A tyrosine on one strand of a BrnT family toxin from Pseudomonadota offers a binder two things at once: an aromatic ring to lean on and a chance to form hydrogen bonds. It belongs to the site approached here by a 123-residue nanobody. All structures and outcomes below were computed, and none came from an experiment.

Target: MPKIDYGHTTFEWDDAKNASNKLKHKVSFEAALTVFFDQNHLTQTDFVKDAEQRWRTIGMAENTLILFIGHLVYDDDGTEVIRIITARKATAHERKEYYGNH

Starting nanobody: QVQLVETGGGLVQAGGSLRLSCVASGGTSSILIVGWFRQAPGKERDFVAGILWPIPITYYQDSVKGRFTISRDNAKNTVYLQMNSLKPEDTAVYYCKANVGRYILSGDWEDVWGRGTLVTVSS

A model of the two together, with the target as the first chain:
């Protein structure tokens, strides 16, 4: 499982899930993680599955597309761990959420 | 607290080059992003280039792509802006900015600004 350490945060994902996500949505998790460095990212709880809280983050990626990312967040001994589950282009409604708090 | 100091500004003729430096000190393990912004007289401060701190992913305003290069030296806690093919419209005070935070998702990020360094490009 790839891990990318970044100060007090670690990004991780399943390689098979990254590959299937790229085929289905044309977005790699490597590209998607740049959303988390958008100062204007919108991050919210999404739903619970298998006793795990799923989160959604909407933000602008390096390639200027607005993406939706489904992910987990947990703490590992003072480290914020972000596990990417799915990534795709944001819908029109999600883009409105991103821009609409002005 | 994180502090930023810019150096490298000065007077240069059009077509010339300058390299700006932004030295970070204090709590640098909490830096998330470092960016360069510029403010020309009578204008608002505009984004120029940015770099993620430990991951070498870079961002550029369209008007500087191909001419400016942002880079970092982690051993010196320094971010550079190499400015080539300078034009009179690049004349501005250039500011280094750091986004600082312990947690990416759950914390308020703090903005830290340097004092700026003047770049003047003469025709």
């Amino acid at each position: 499982m790839p891990k990318i350490d970044y100060g007090h945060t670690t990004f991780e994902w399943d390689d098979a899930k990254n590959a299937s996500n790229k085929l289905k949505h044309k977005v790699s998790f490597e590209a998607a993680l740049t959303v988390f460095f958008d100062q204007n990212h919108l991050t919210q709880t999404d739903f619970v599955k298998d006793a795990e809280q799923r989160w959604r983050t909407i933000g602008m990626a390096e390639n200027t597309l607005i993406l939706f990312i489904g992910h987990l967040v947990y703490d590992d001994d003072g480290t914020e761990v972000i596990r990417i589950i799915t990534a795709r282009k944001a819908t029109a409604h999600e883009r409105k959420e991103y821009y609409g708090n002005h | 607290q994180v502090q930023l100091v810019e150096t490298g500004g000065g007077l240069v003729q059009a077509g010339g080059s300058l390299r700006l430096s932004c030295v970070a000190s204090g709590g640098t393990s909490s830096i998330l992003i470092v960016g360069w912004f510029r403010q020309a007289p009578g204008k608002e401060r505009d984004f120029v280039a940015g770099i993620l701190w430990p991951i070498p992913i870079t961002y550029y305003q369209d008007s500087v792509k191909g001419r400016f290069t942002i880079s970092r030296d982690n051993a010196k806690n320094t971010v550079y802006l190499q400015m080539n093919s300078l034009k009179p419209e690049d004349t501005a005070v250039y500011y280094c900015k750091a986004n600082v935070g312990r947690y990416i998702l759950s914390g308020d990020w703090e903005d830290v600004w340097g004092r700026g360094t003047l770049v003047t490009v003469s025709s």

Numbering runs sequentially along each chain, not by an antibody scheme. In the starting model, the binder's CDR1 and CDR2 loops met that tyrosine, Y6, and the target's helical F37, while CDR3 laid I104 and L105 against a largely hydrophobic surface. Each round mutated the best design so far, the incumbent, and was judged against it.

## Round 1: L52M/N99S

Our calculations indicated that L52M/N99S disfavored complex formation. In CDR2, L52 had rested on target F37, and in CDR3, N99 had hydrogen-bonded to target Q39. A more flexible methionine and a shorter serine may have loosened those contacts, but the variant could not be placed reliably. The starting design stayed.

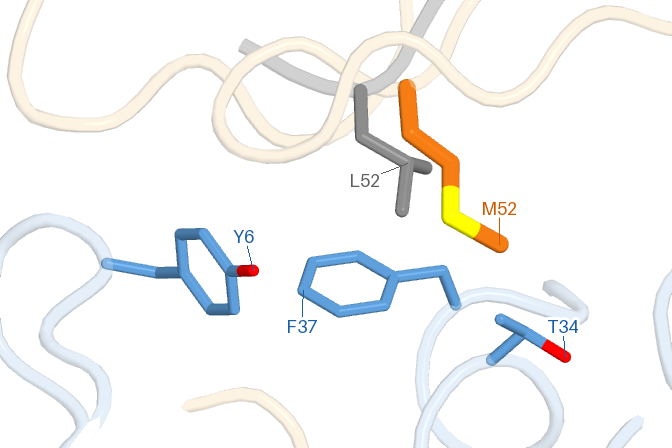
Binder L52M beside target Y6, T34 and F37, with the old side chain gray, the new one orange and target residues blue. These views use one predicted model apiece and draw its polar contacts as dashes; some don't hold up in repeat predictions, and the text doesn't count them.

## Round 2: T58R/D111F

With T58R/D111F, modelled binding dropped. T58 in CDR2 had only grazed target E62, as D111 in CDR3 had target Q39. Both replacements added bulk at the rim, but no dependable structure emerged to explain the loss, and the pair was discarded.

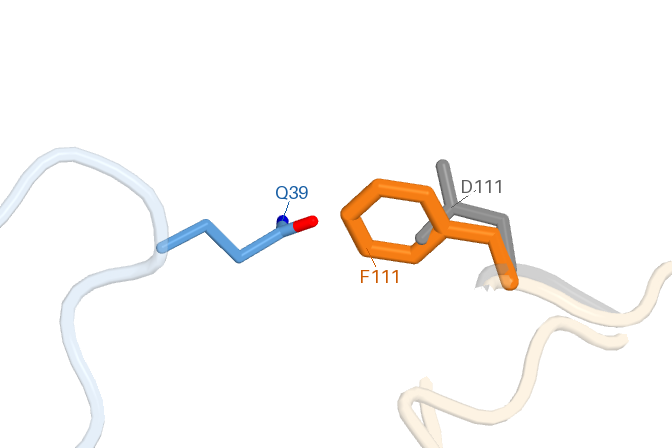
Binder D111F near target Q39, with the variant laid onto the earlier design's pose.

## Round 3: S29Q/L105R

In the S29Q/L105R variant, the predicted interaction was weakened, so the incumbent held. S29 in CDR1 had brushed target G7 and H8, whereas L105 had nestled among target F36, T43, V73, E80 and I82. Putting a charge in that mostly greasy patch seems the likelier cost, though the mutations were not separated and the new pose was uncertain.

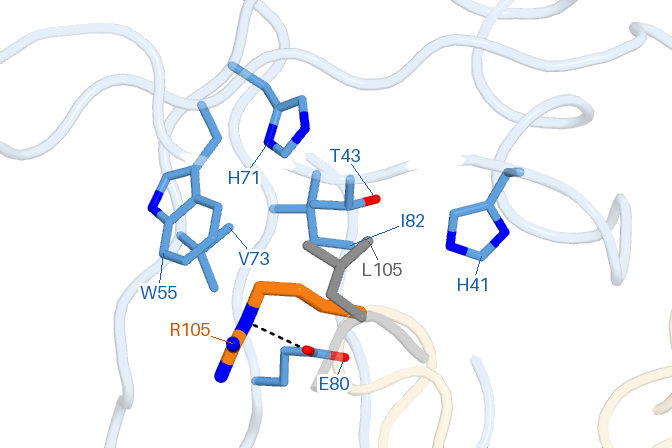
Binder L105R with target H41, T43, W55, H71, V73, E80 and I82.

## Round 4: Y103D/I104P

The forecast for Y103D/I104P was that recognition would continue about unaltered. In CDR3, D103 gave up the tyrosine's packing on target E80. P104 kept target F11, F36 and F37 but lost packing on Y6 and T9 and the backbone hydrogen bonds to H41 and E80; proline has no amide hydrogen to donate.

The pose shifted, trading some contacts for new ones from binder L32, I33 and F47 to target F37, T34 and E62, respectively. These may have compensated, but the incumbent stayed.

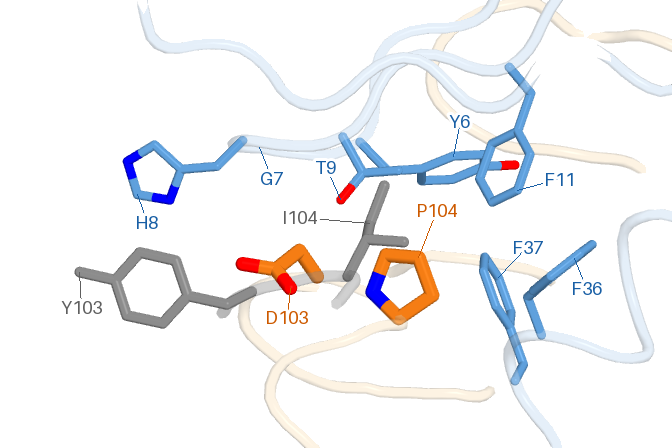
Binder Y103D/I104P with target Y6, H8, F11, F36 and F37, the old binder laid onto the new pose.

## Round 5: L52I/I104F

Calculations indicated that L52I/I104F disfavored the complex, and it was set aside. Binder L52 had touched target F37, and I104 had fitted among target Y6, T9, F11, F36 and F37. A rigid ring might crowd that aromatic pocket, but there was no trustworthy pose to check, and the altered branching at 52 could also matter.

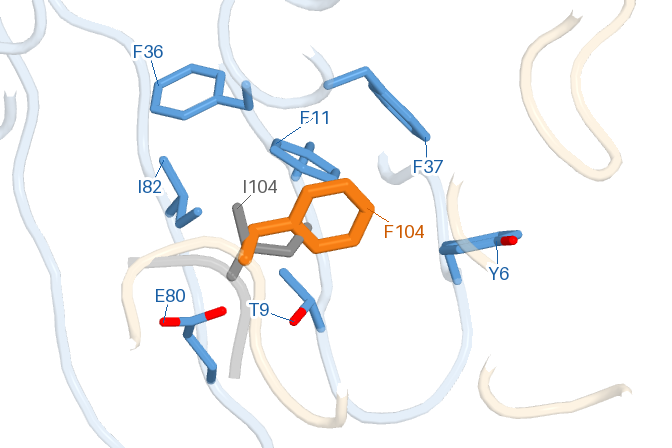
Binder I104F amid target Y6, T9, F11, F36, F37, E80 and I82.

## Round 6: S106D/D111M

Next came S106D/D111M; binding fell, per the model. These CDR3 positions had made only glancing contact with target E80 and Q39, respectively. An aspartate near E80 could be repelled, although the variant's geometry remained unresolved. Neither mutation was kept.

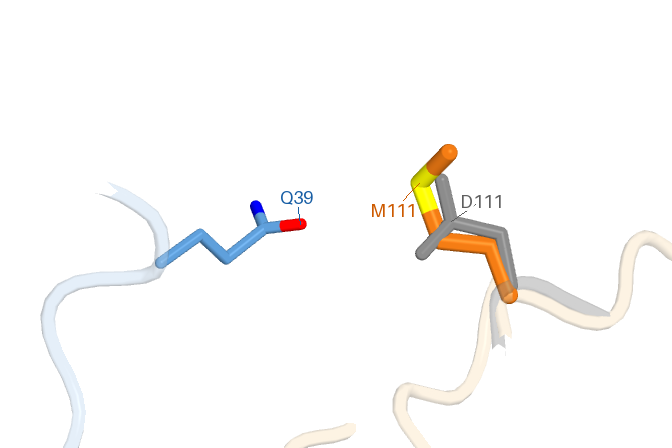
Binder D111M near target Q39, with the variant superimposed on the earlier design's pose.

## Round 7: I57V/S106Y

In the I57V/S106Y variant, the computed interaction was strengthened, making it the incumbent. Where serine had hardly reached target E80, Y106 lay against V73 and E80 and made a backbone hydrogen bond to E80. The smaller V57 in CDR2 kept target E62 but lost T34 in this model. The added contacts suggest a benefit from the tyrosine, though it was not tested alone.

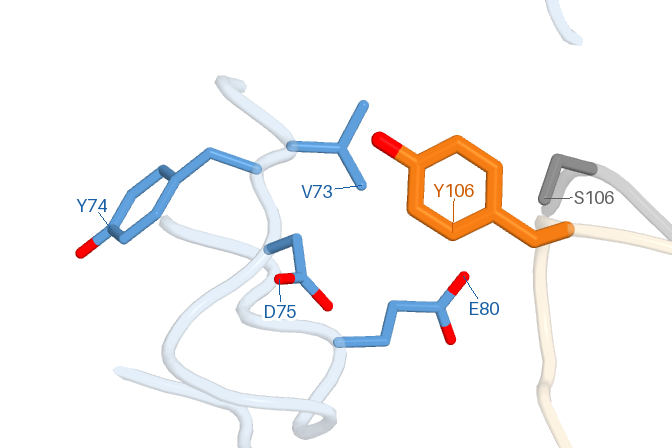
Binder S106Y beside target V73, Y74, D75 and E80.

## Round 8: T58H/Y103E

With T58H/Y103E, recognition was expected to deteriorate sharply. Binder T58 was peripheral, but the incumbent's Y103 leaned on target H8 and E80 and hydrogen-bonded to the backbone of G78. Glutamate would replace that ring with a negative charge near E80, a plausible penalty. No convincing complex was found, and the incumbent stood.

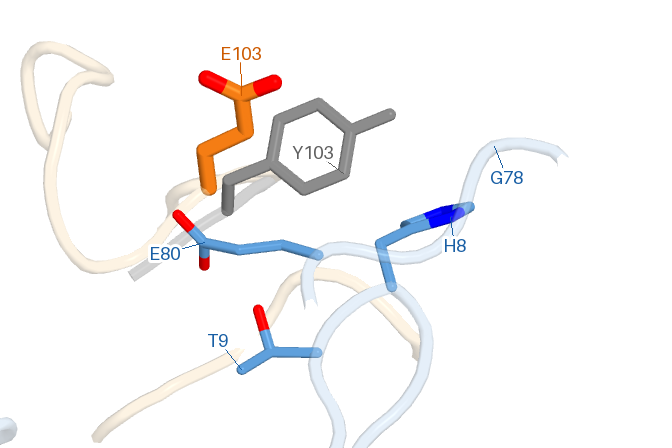
Binder Y103E with target H8, T9, G78 and E80.

## Round 9: I33Q/L52Y

Our calculations indicated that I33Q/L52Y disfavored complex formation, and it was dropped. Both binder residues had pressed against target F37. In CDR1, Q33 now hydrogen-bonded to the F37 backbone instead, while Y52 kept F37 and added target T34. Binder R102 also gained a bond to the target's G78 backbone. The new contacts perhaps failed to repay the loss of hydrophobic cover on F37.

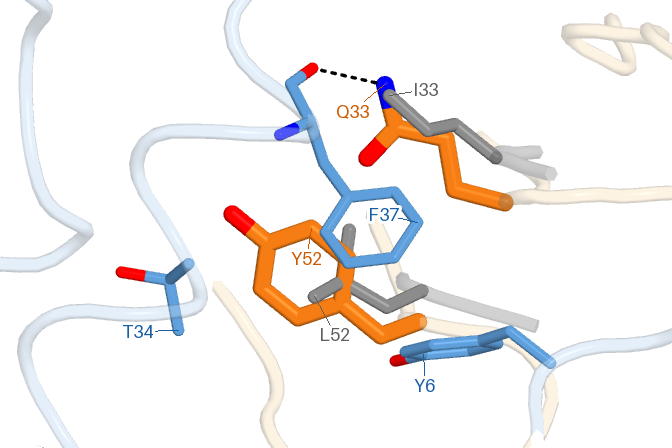
Binder I33Q/L52Y beside target Y6, T34 and F37.

## Round 10: T58S/N99T

T58S/N99T was tried, and predicted binding rose. Binder S58 still only skimmed target E62, while T99 exchanged a hydrogen bond to target Q39 for packing against it. These small changes do not clearly explain the gain. Both mutations were carried forward.

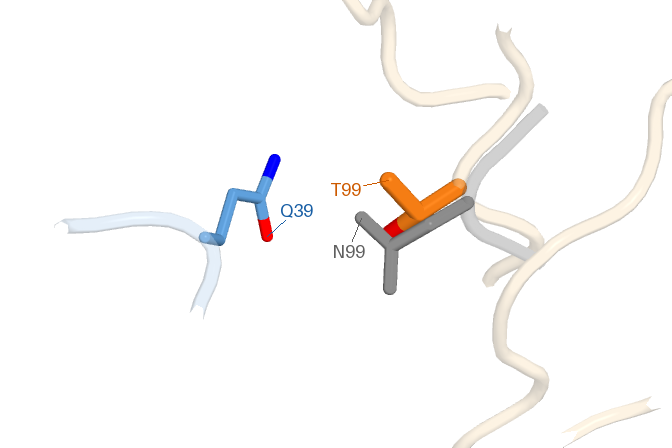
Binder N99T next to target Q39.

## Round 11: S58R/Y59G

In the S58R/Y59G variant, the modelled interaction was greatly weakened, leaving the incumbent in place. In CDR2, S58 had sat at the edge of target E62 and Y59 had lain against it. Glycine removed that ring, and arginine added bulk at 58, as in round 2. Without a credible pose, their effects could not be untangled.

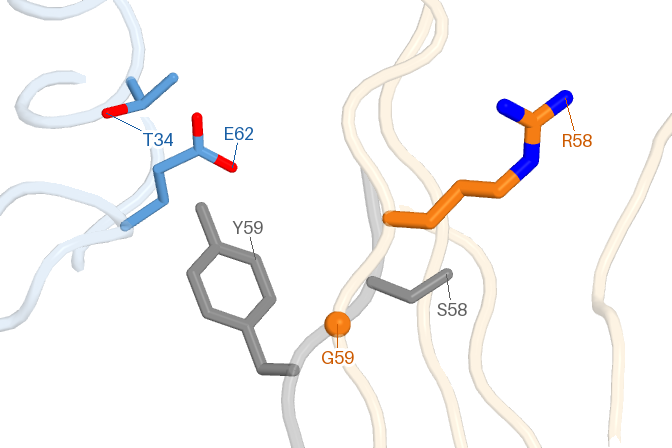
Binder S58R/Y59G near target T34 and E62.

## Round 12: Y59M/R102G

Recognition was predicted to deteriorate with Y59M/R102G, so neither was retained. Binder M59 lost target E62 and found no stable partner. In CDR3, R102 had both packed against and hydrogen-bonded to target H8, while glycine managed only a bond between backbones. Reduced packing or a floppier loop could account for the decline.

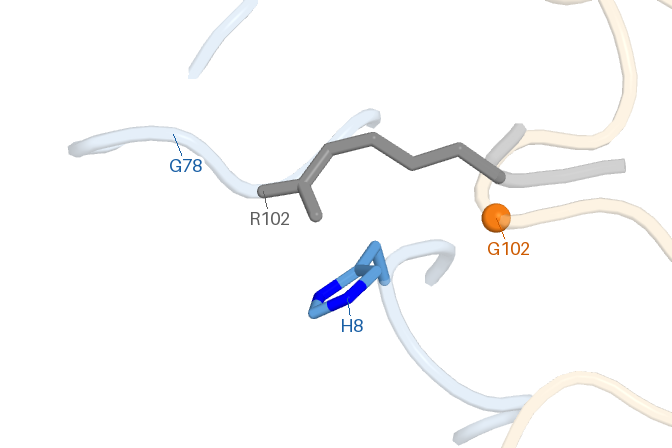
Binder R102G with target H8 and G78.

## Round 13: P54G/L105F

Calculations indicated that P54G/L105F favored complex formation, and it became the incumbent. Binder F105 kept target T43, V73 and I82 and its backbone bond to E80, and reached W55 and H71 in place of F36. The larger ring probably filled this patch better.

CDR2 may have contributed too: G54 traded proline's packing on target Y6 for a backbone hydrogen bond to it, and binder W53 gained one as well. A bond from binder D111 to target Q39 was lost.

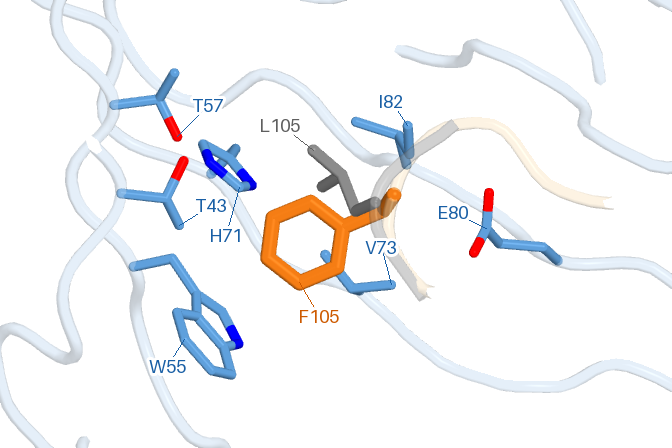
Binder L105F among target T43, W55, T57, H71, V73, E80 and I82.

## Round 14: G54I/Y59G

With G54I/Y59G, binding held roughly steady, per the model, and the incumbent remained. Binder I54 added packing on target Y6 while keeping the backbone bond, and neighboring I55 reached target I4. G59 lost touch with target E62, so gains and losses may have cancelled. Glycine being tolerable here casts more suspicion on R58 in round 11.

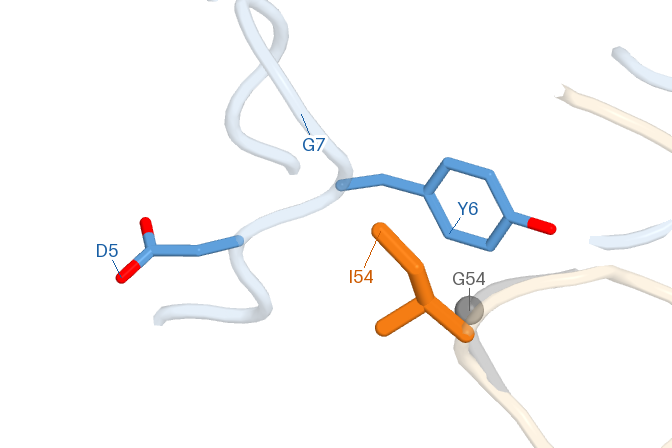
Binder G54I beside target D5, Y6 and G7.

## Round 15: R102H/I104M

In the R102H/I104M variant, the predicted interaction was severely weakened, and the pair was rejected. Binder H102 still touched target H8 but lost the hydrogen bond, M104 kept the isoleucine's partners, and V57 slipped off target T34. The contacts hardly explain so large a fall, though flexible methionine may fit the aromatic pocket less snugly.

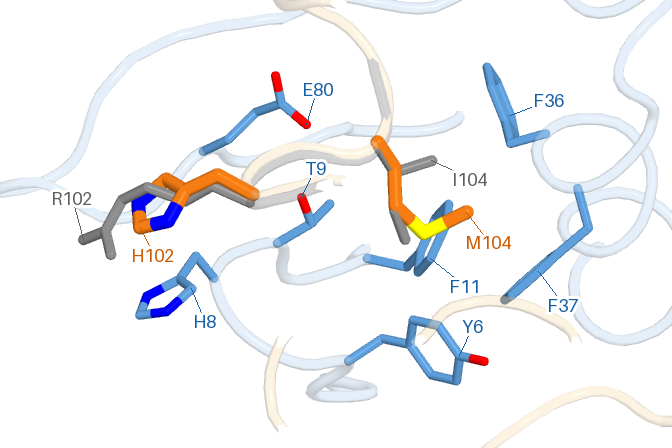
Binder R102H/I104M with target Y6, H8, T9, F11, F36, F37 and E80.

## Round 16: G54R/Y59K

With G54R/Y59K, recognition was expected to improve, and both mutations were kept. Binder R54 preserved the backbone bond to target Y6 and added packing on Y6 and G7. K59 made no lasting contact, even with the oppositely charged target E62 that the tyrosine had touched. That points toward the new packing as the cause, without isolating it.

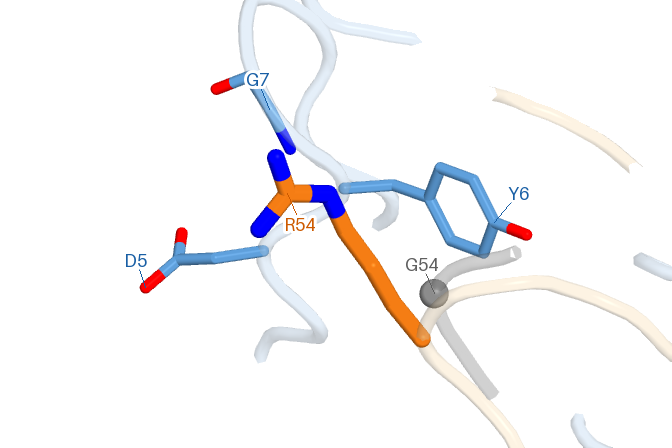
Binder G54R beside target D5, Y6 and G7.

## What this target wants

The best design came from round 16 and carried P54R/I57V/T58S/Y59K/N99T/L105F/S106Y relative to the start. It was predicted to bind far better than the original, with a confidently modelled interface.

Final nanobody: QVQLVETGGGLVQAGGSLRLSCVASGGTSSILIVGWFRQAPGKERDFVAGILWRIPVSKYQDSVKGRFTISRDNAKNTVYLQMNSLKPEDTAVYYCKATVGRYIFYGDWEDVWGRGTLVTVSS

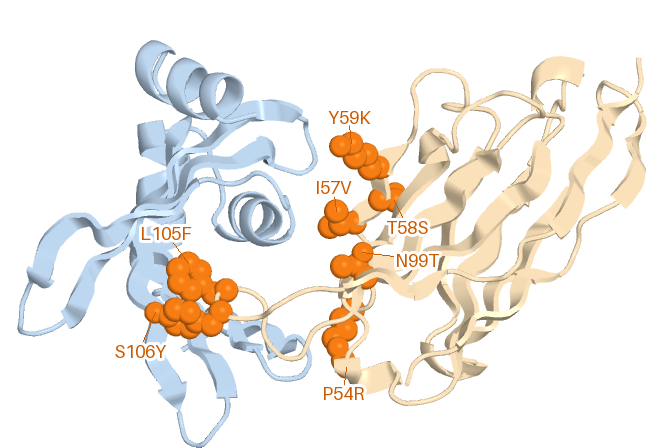
The whole final complex, with the target pale blue, the binder pale orange and side chains that differ from the start as orange spheres.

The predictions favor a hydrophobic, aromatic CDR3 whose backbone at 104 to 106 hydrogen-bonds to target E80. Isoleucine suits binder position 104, among target Y6, F11, F36 and F37. Phenylalanine suits 105, reaching target W55 and H71, and tyrosines suit 103 and 106, against target H8 and V73, respectively. Arginine at 102 adds further contact with H8.

Around that core, the models favor nonpolar binder residues I33, L52 and W109 over target F37, and backbone bonds from binder 32, 53 and 54 to target Y6, with a side chain at 54 long enough to pack there. Small residues fared best at binder 58, while 59 did not need its ring.

Because mutations came in pairs, the cautions are tentative. The predictions argue against a charge at binder 105, phenylalanine or methionine at 104, a polar residue at 33 and bulk at 58. Acidic side chains near target E80 also look risky, although D103 was tolerated alongside P104 in a shifted pose.